Interviewer: How does the starting nanobody sit on its target, an HTH cro/C1-type domain-containing protein from Bacteroidota?

The target reads: MNWKVLKTEEDYNSASIRMMEIFHAEPNTPEGDELDLLIVLVKDYDEKHYHLPELDALDVIKYKMKERGMKAKDLEPIIGSKGHVSAILSGKREITLKMAQKLKDYFSIPAEVFLHSA

The nanobody, numbered sequentially rather than by an antibody scheme, reads: EVQLVESGGGLVQPGGSLRLSCAASGRTAALRSMAWFRQAPGQEREFVAGIRVINGNTLYADSVRGRFTNSRDNSKNTLYLQMNSLRAEDTAVYYCAAILLGSRSNLEDPENMDYWGQGTLVTVSS

Co-folded model of the target and the binder:
Amino acid sequence: MNWKVLKTEEDYNSASIRMMEIFHAEPNTPEGDELDLLIVLVKDYDEKHYHLPELDALDVIKYKMKERGMKAKDLEPIIGSKGHVSAILSGKREITLKMAQKLKDYFSIPAEVFLHSA
Amino acid sequence: EVQLVESGGGLVQPGGSLRLSCAASGRTAALRSMAWFRQAPGQEREFVAGIRVINGNTLYADSVRGRFTNSRDNSKNTLYLQMNSLRAEDTAVYYCAAILLGSRSNLEDPENMDYWGQGTLVTVSS
């Protein structure tokens, strides 16, 4: 068992795969101890890659749209189809990393606002 | 393993309110997200509301937005669904579901859920 703090997406993916493989492990066994460690490590990585903003990314987007007099259709060139835009604005879907980069650039929003939505 | 147990279902008149609870037990430290789904007779399970455990951020289906409120008590590992302004079309079996840490899967697809509760019936009838 050679686990250490997860530093890259590759590290995270490997830890996550192993965690799921042994999720059945009994407490207080060698495999159960490994599982408990993996849960801590994966959670630590997730917390470091989630921003805890003062405002939800969706709220920031809606505020910026209102500020500029924009409608939902005006986001289609930025993030995609009418259905996809509608789902994002209604809160039905989370904003992807790709969408976050596009919206960040368009509205000049700090990237940290979007991290928790991924 | 994680176990999910729903409660709070029942019969209510249109316009009324109910509060559902979902108690999680077992390896709850491994939870990424929890969600409510519902299934009316002859229909597929449909997403109702979801929550990210790490920060409490919530997502709602359009059909319930503004009427339902999803929240979680981390100390009790319990997810709540406050349902207001209930309508006949809200009649369904309501299921609690969860996704484990390490997954990047979408909350809205029932096939992405790692664990399911047994369901609690909500009937909205005049």

Designer: Every structure and outcome here is computed; nothing is measured. Binder V2, R27, A30, L100 and Y115 gather around target F23. In CDR1, R27 also touches target L35, hydrogen-bonds to A25's backbone and salt-bridges D36. CDR2's I54 rests on target E47. In CDR3, L101 meets target K43, while R104 pairs with target E9 and lies against Y12. This is our first template, the design each mutant must beat.

Interviewer: What does R27->F + L100->V do?

Designer: This mutant is predicted to bind far more weakly. No reliable pose emerges. Phenylalanine cannot reproduce arginine's bonds to target D36 and A25, and the shorter valine may not reach target F23. Either could be responsible.

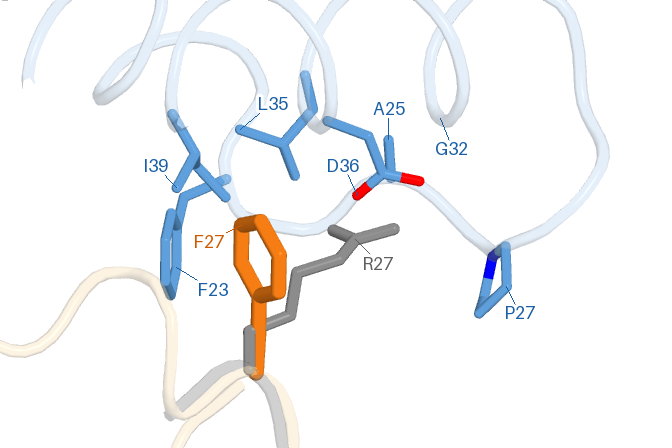
R27->F near target F23, A25, L35 and D36, with the old side chain gray, the new one orange and target residues blue. The close-ups each come from a single predicted structure, whose polar contacts are dashed; the text goes by what most predictions agree on, which may be fewer bonds.

Interviewer: And N106->F + L107->F, in CDR3?

Designer: The pair is computed to be favorable and becomes the template. Neither original residue has a lasting contact. In a shifted pose, F106 settles against target D59, V60 and Y63, while F107 stays unengaged, suggesting the first ring matters more. Binder R52 also gains a salt bridge to target D56.

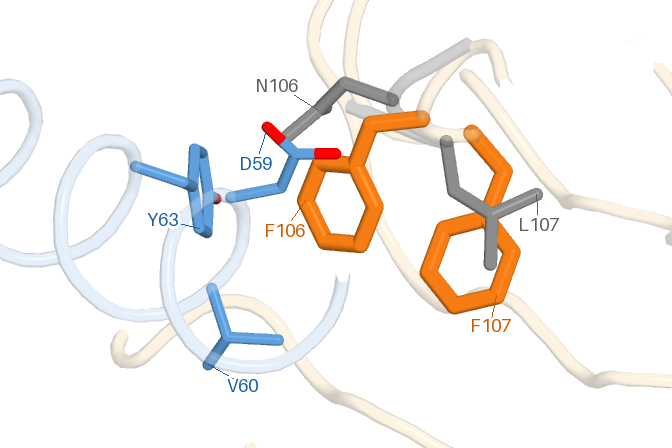
N106->F + L107->F with target D59, V60 and Y63.

Interviewer: How does N57->R + G102->S fare?

Designer: Much weaker binding is predicted. Binder N57 hydrogen-bonds to the backbone of target E112, and G102 grazes target Y12, S16, V42 and D46. Even serine might crowd that spot, but the mutant has no dependable pose to show it.

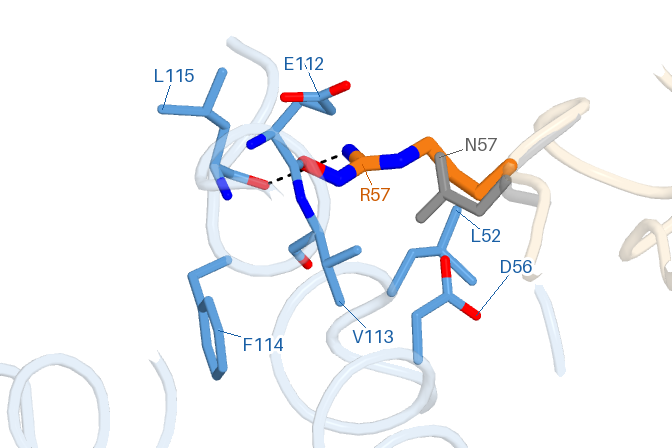
N57->R near target D56, E112 and V113.

Interviewer: What about R52->K + D114->I?

Designer: These substitutions are computed to be unfavorable. In CDR2, lysine loses arginine's salt bridge to target D56, and I114 finds no steady partner where aspartate brushes target M20. The pose moves, and binder N57 releases target E112. Positive charge alone seems insufficient at binder position 52.

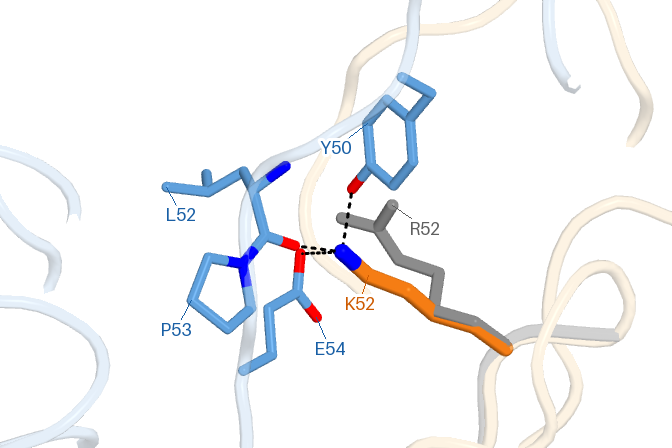
R52->K beside target Y50, L52, P53 and E54.

Interviewer: Take N55->G + R104->L.

Designer: That mutant is predicted to bind more weakly. Leucine reaches target Y50 but gives up the salt bridge to target E9, probably a poor exchange. Binder position 55 makes no stable contact either way, although glycine could loosen CDR2, which loses its hold on target E112 and Y63.

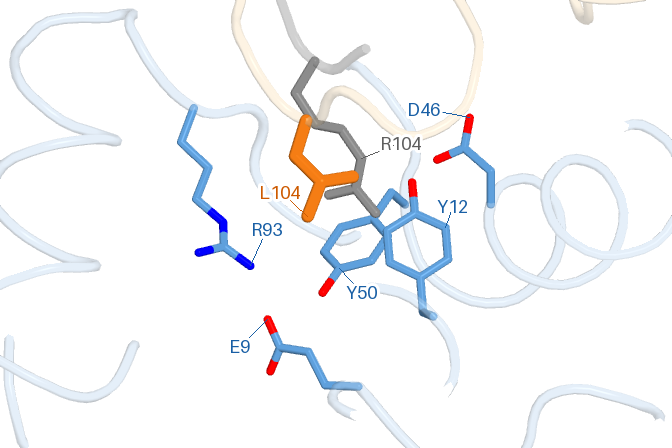
R104->L among target E9, Y12, D46, Y50 and R93.

Interviewer: What happens with N57->R + L101->Y?

Designer: It is predicted to bind more tightly, so the template now carries both. Like leucine, Y101 lies against target K43, but it adds packing on D46 and a hydrogen bond to E47. The pose adjusts, and binder G102's backbone bonds to target Y12 and D46. R57 gives up target E112 and only skims L55, so I infer that tyrosine, a ring with a polar tip, drives the gain.

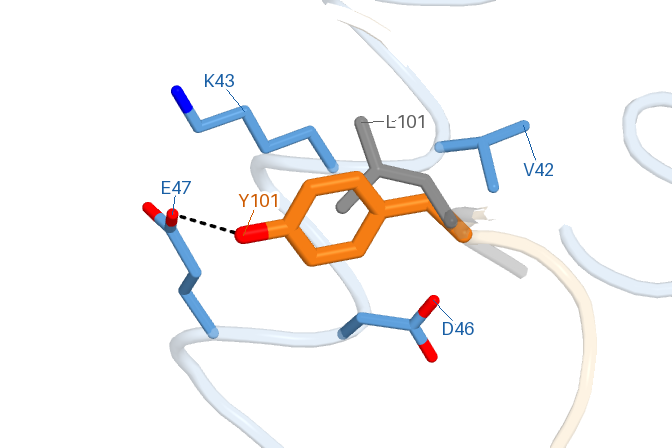
L101->Y with target V42, K43, D46 and E47.

Interviewer: And R32->Q + I54->R?

Designer: The combination is computed to be unfavorable. R54 keeps isoleucine's contact with target E47 and adds a hydrogen bond to target H51 as the pose shifts. Binder position 32, in CDR1, has no steady partner before or after. These contacts leave the decline unexplained.

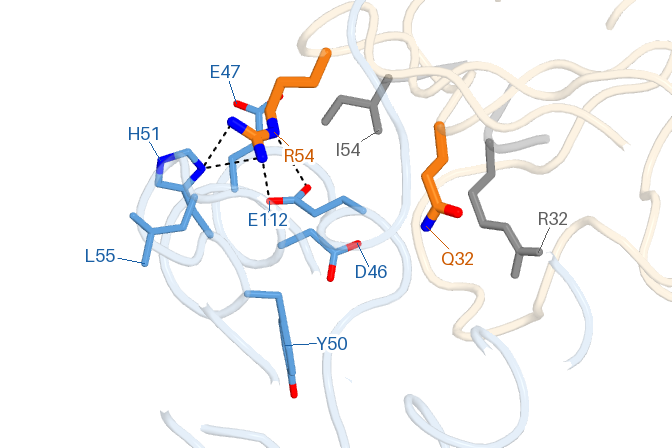
R32->Q + I54->R, shown with target E47, Y50 and H51.

Interviewer: Suppose we combine R52->K + R104->L.

Designer: The prediction is weaker binding. In this template, R52 salt-bridges target E54; lysine instead bonds to the backbone of target L52. L104 retains target Y50 but loses E9 and Y12. Giving up those charge pairs plausibly outweighs the new contact.

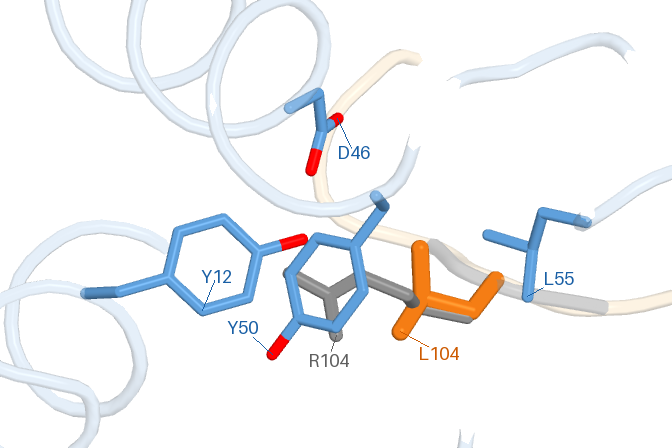
R104->L near target Y12, D46, Y50 and L55.

Interviewer: What comes of Y101->F + R104->V?

Designer: They are computed to be strongly unfavorable. No convincing pose is found. Phenylalanine lacks the hydroxyl for target E47, and valine has neither the charge for target E9 nor arginine's reach along Y12 and Y50. Their effects cannot be separated.

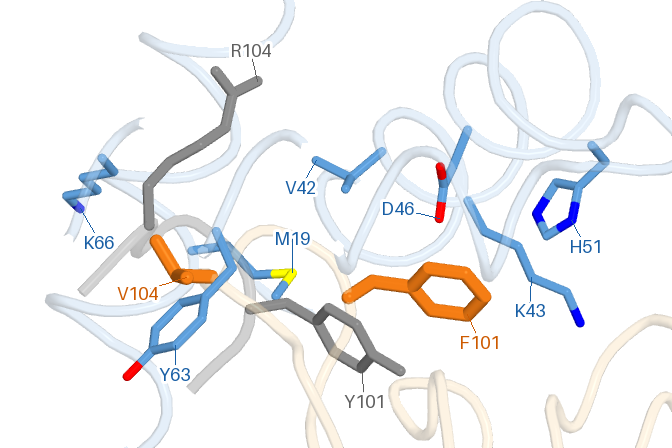
Y101->F + R104->V, shown with target V42, K43 and D46.

Interviewer: How about L59->W + Y101->D?

Designer: This mutant is predicted to bind much more weakly. Its placement is uncertain. Aspartate removes the ring and would bring negative charge toward target D46 and E47, probably repelling them. Tryptophan replaces an unengaged CDR2 leucine, and its bulk may also interfere.

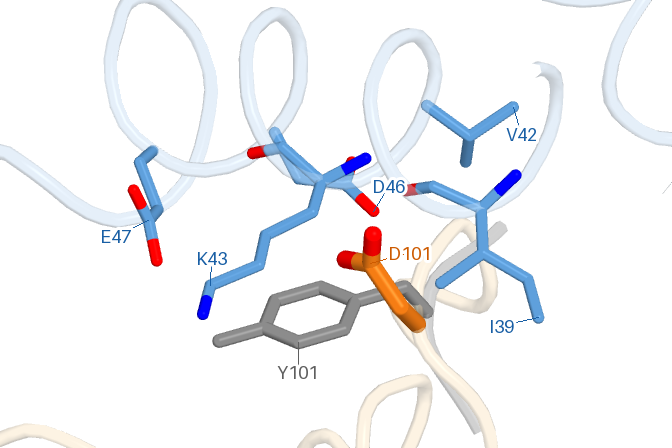
Y101->D near target K43, D46 and E47.

Interviewer: And R52->K + N55->K?

Designer: Predicted binding is essentially unchanged, and the template stays. K52 loses the bridge to target E54 and merely brushes E47, L55, D56 and D59. K55 comes near target H51 and D56, where asparagine has no partner. Extra positive charge beside this acidic surface may offset the lost bridge.

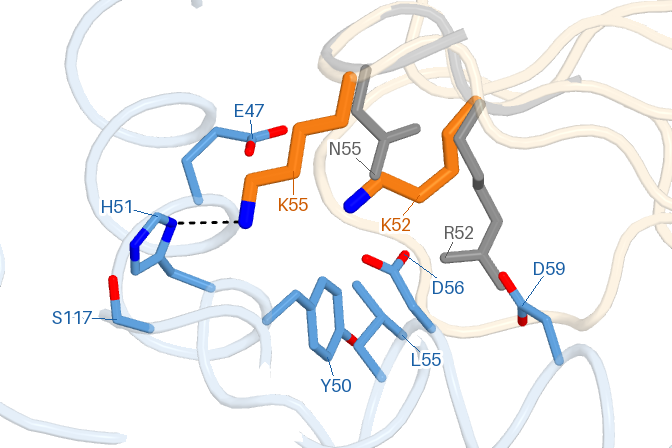
R52->K + N55->K with target E47, H51, D56 and D59.

Interviewer: What does I54->S + L59->R change?

Designer: Tighter binding is predicted, and both enter the template. Serine replaces nonpolar packing on target E47 with a hydrogen bond. Unlike the idle leucine, R59 lies along target L55 and salt-bridges D56 and D59. The pose shifts, and binder R52 now pairs with target E47. Both substitutions appear to complement the acidic surface.

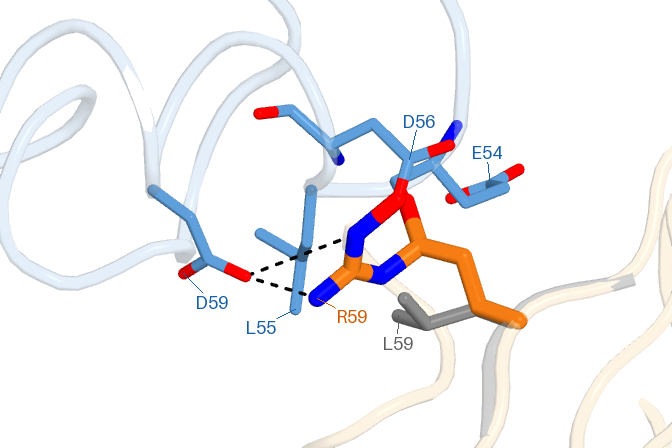
L59->R beside target E54, L55, D56 and D59.

Interviewer: What if we make R59->L + Y101->L?

Designer: Restoring these leucines is computed to be very unfavorable. L59 keeps target L55 but loses the salt bridges; L101 keeps only target K43. In the altered pose, binder R52 and S54 also release target E47, and binder G102 releases target D46. Nonpolar packing apparently cannot replace that network.

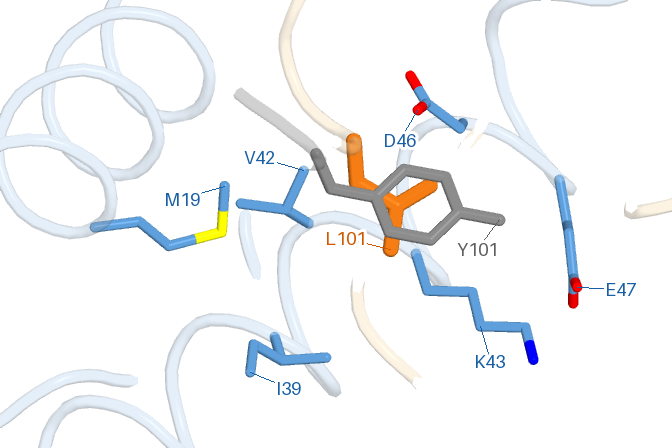
Y101->L near target K43, D46 and E47.

Interviewer: And S54->L + D114->Y?

Designer: The mutant is predicted to bind more weakly. Y114 makes fuller contact with target M20, but L54 can only lean on target E47, where serine hydrogen-bonds. The pose shifts, and binder R52 and Y101 lose their bonds to that glutamate too. A greasy neighbor may disrupt this polar cluster.

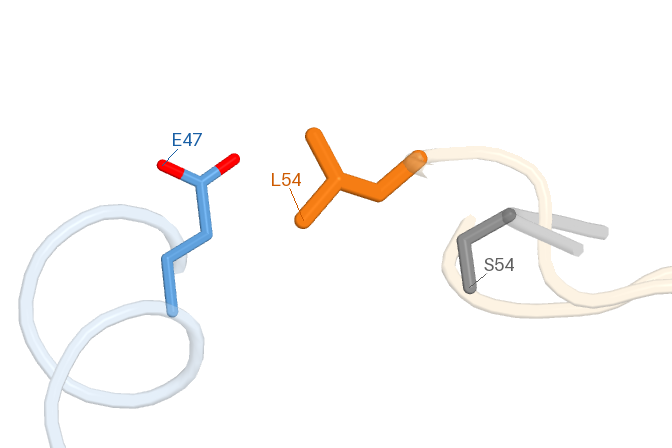
S54->L beside target E47.

Interviewer: What about L100->I + Y101->H?

Designer: Far weaker binding is the prediction. Isoleucine preserves leucine's contacts with target M20 and F23, but histidine leaves target K43, D46 and E47 for M20. Binder R32 picks up target K43 and D46 in the new pose, yet CDR2 loses its bonds to target E47 and D56. The shorter ring is the likelier cause.

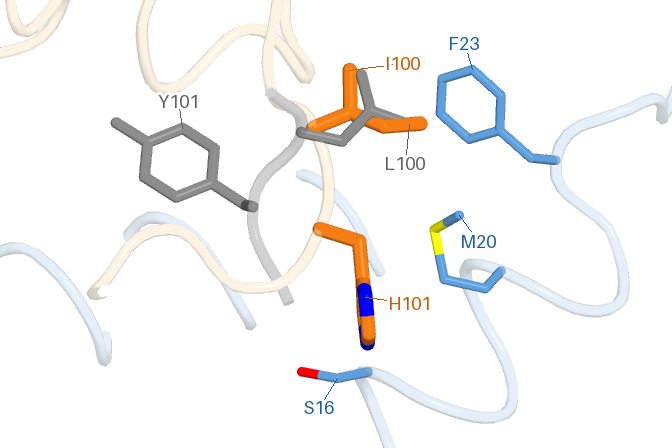
L100->I + Y101->H with target S16, M20 and F23.

Interviewer: Which design comes out best overall?

Designer: The one carrying I54->S + N57->R + L59->R + L101->Y + N106->F + L107->F. It is predicted to bind far more tightly than the start, with moderate confidence in its interface.

Its sequence is: EVQLVESGGGLVQPGGSLRLSCAASGRTAALRSMAWFRQAPGQEREFVAGIRVSNGRTRYADSVRGRFTNSRDNSKNTLYLQMNSLRAEDTAVYYCAAILYGSRSFFEDPENMDYWGQGTLVTVSS

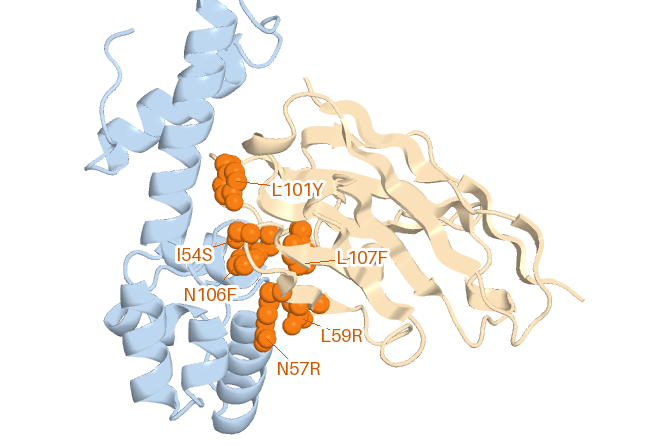
The final complex, target pale blue and binder pale orange, with side chains that differ from the start as orange spheres.

Interviewer: So what does this target want from a binder?

Designer: The predictions favor hydrophobic cover for target F23, supplied by binder V2, A30, L100 and Y115, with R27 reaching target D36. Around target E47 they favor hydrogen-bond donors: tyrosine at binder 101, serine at 54 and arginine at 52. Glycine at binder 102 lets the backbone approach target D46. Arginines suit the other acidic sites, with binder 59 meeting target D56 and D59, and binder 104 meeting target E9. Phenylalanine at binder 106 adds packing, ending up against target E54, L55, G91 and E94.

The models argue against replacing binder Y101, putting bulky residues at binder 54, or trading the salt-bridging arginines for nonpolar side chains. Because substitutions come in pairs, each individual preference remains an inference.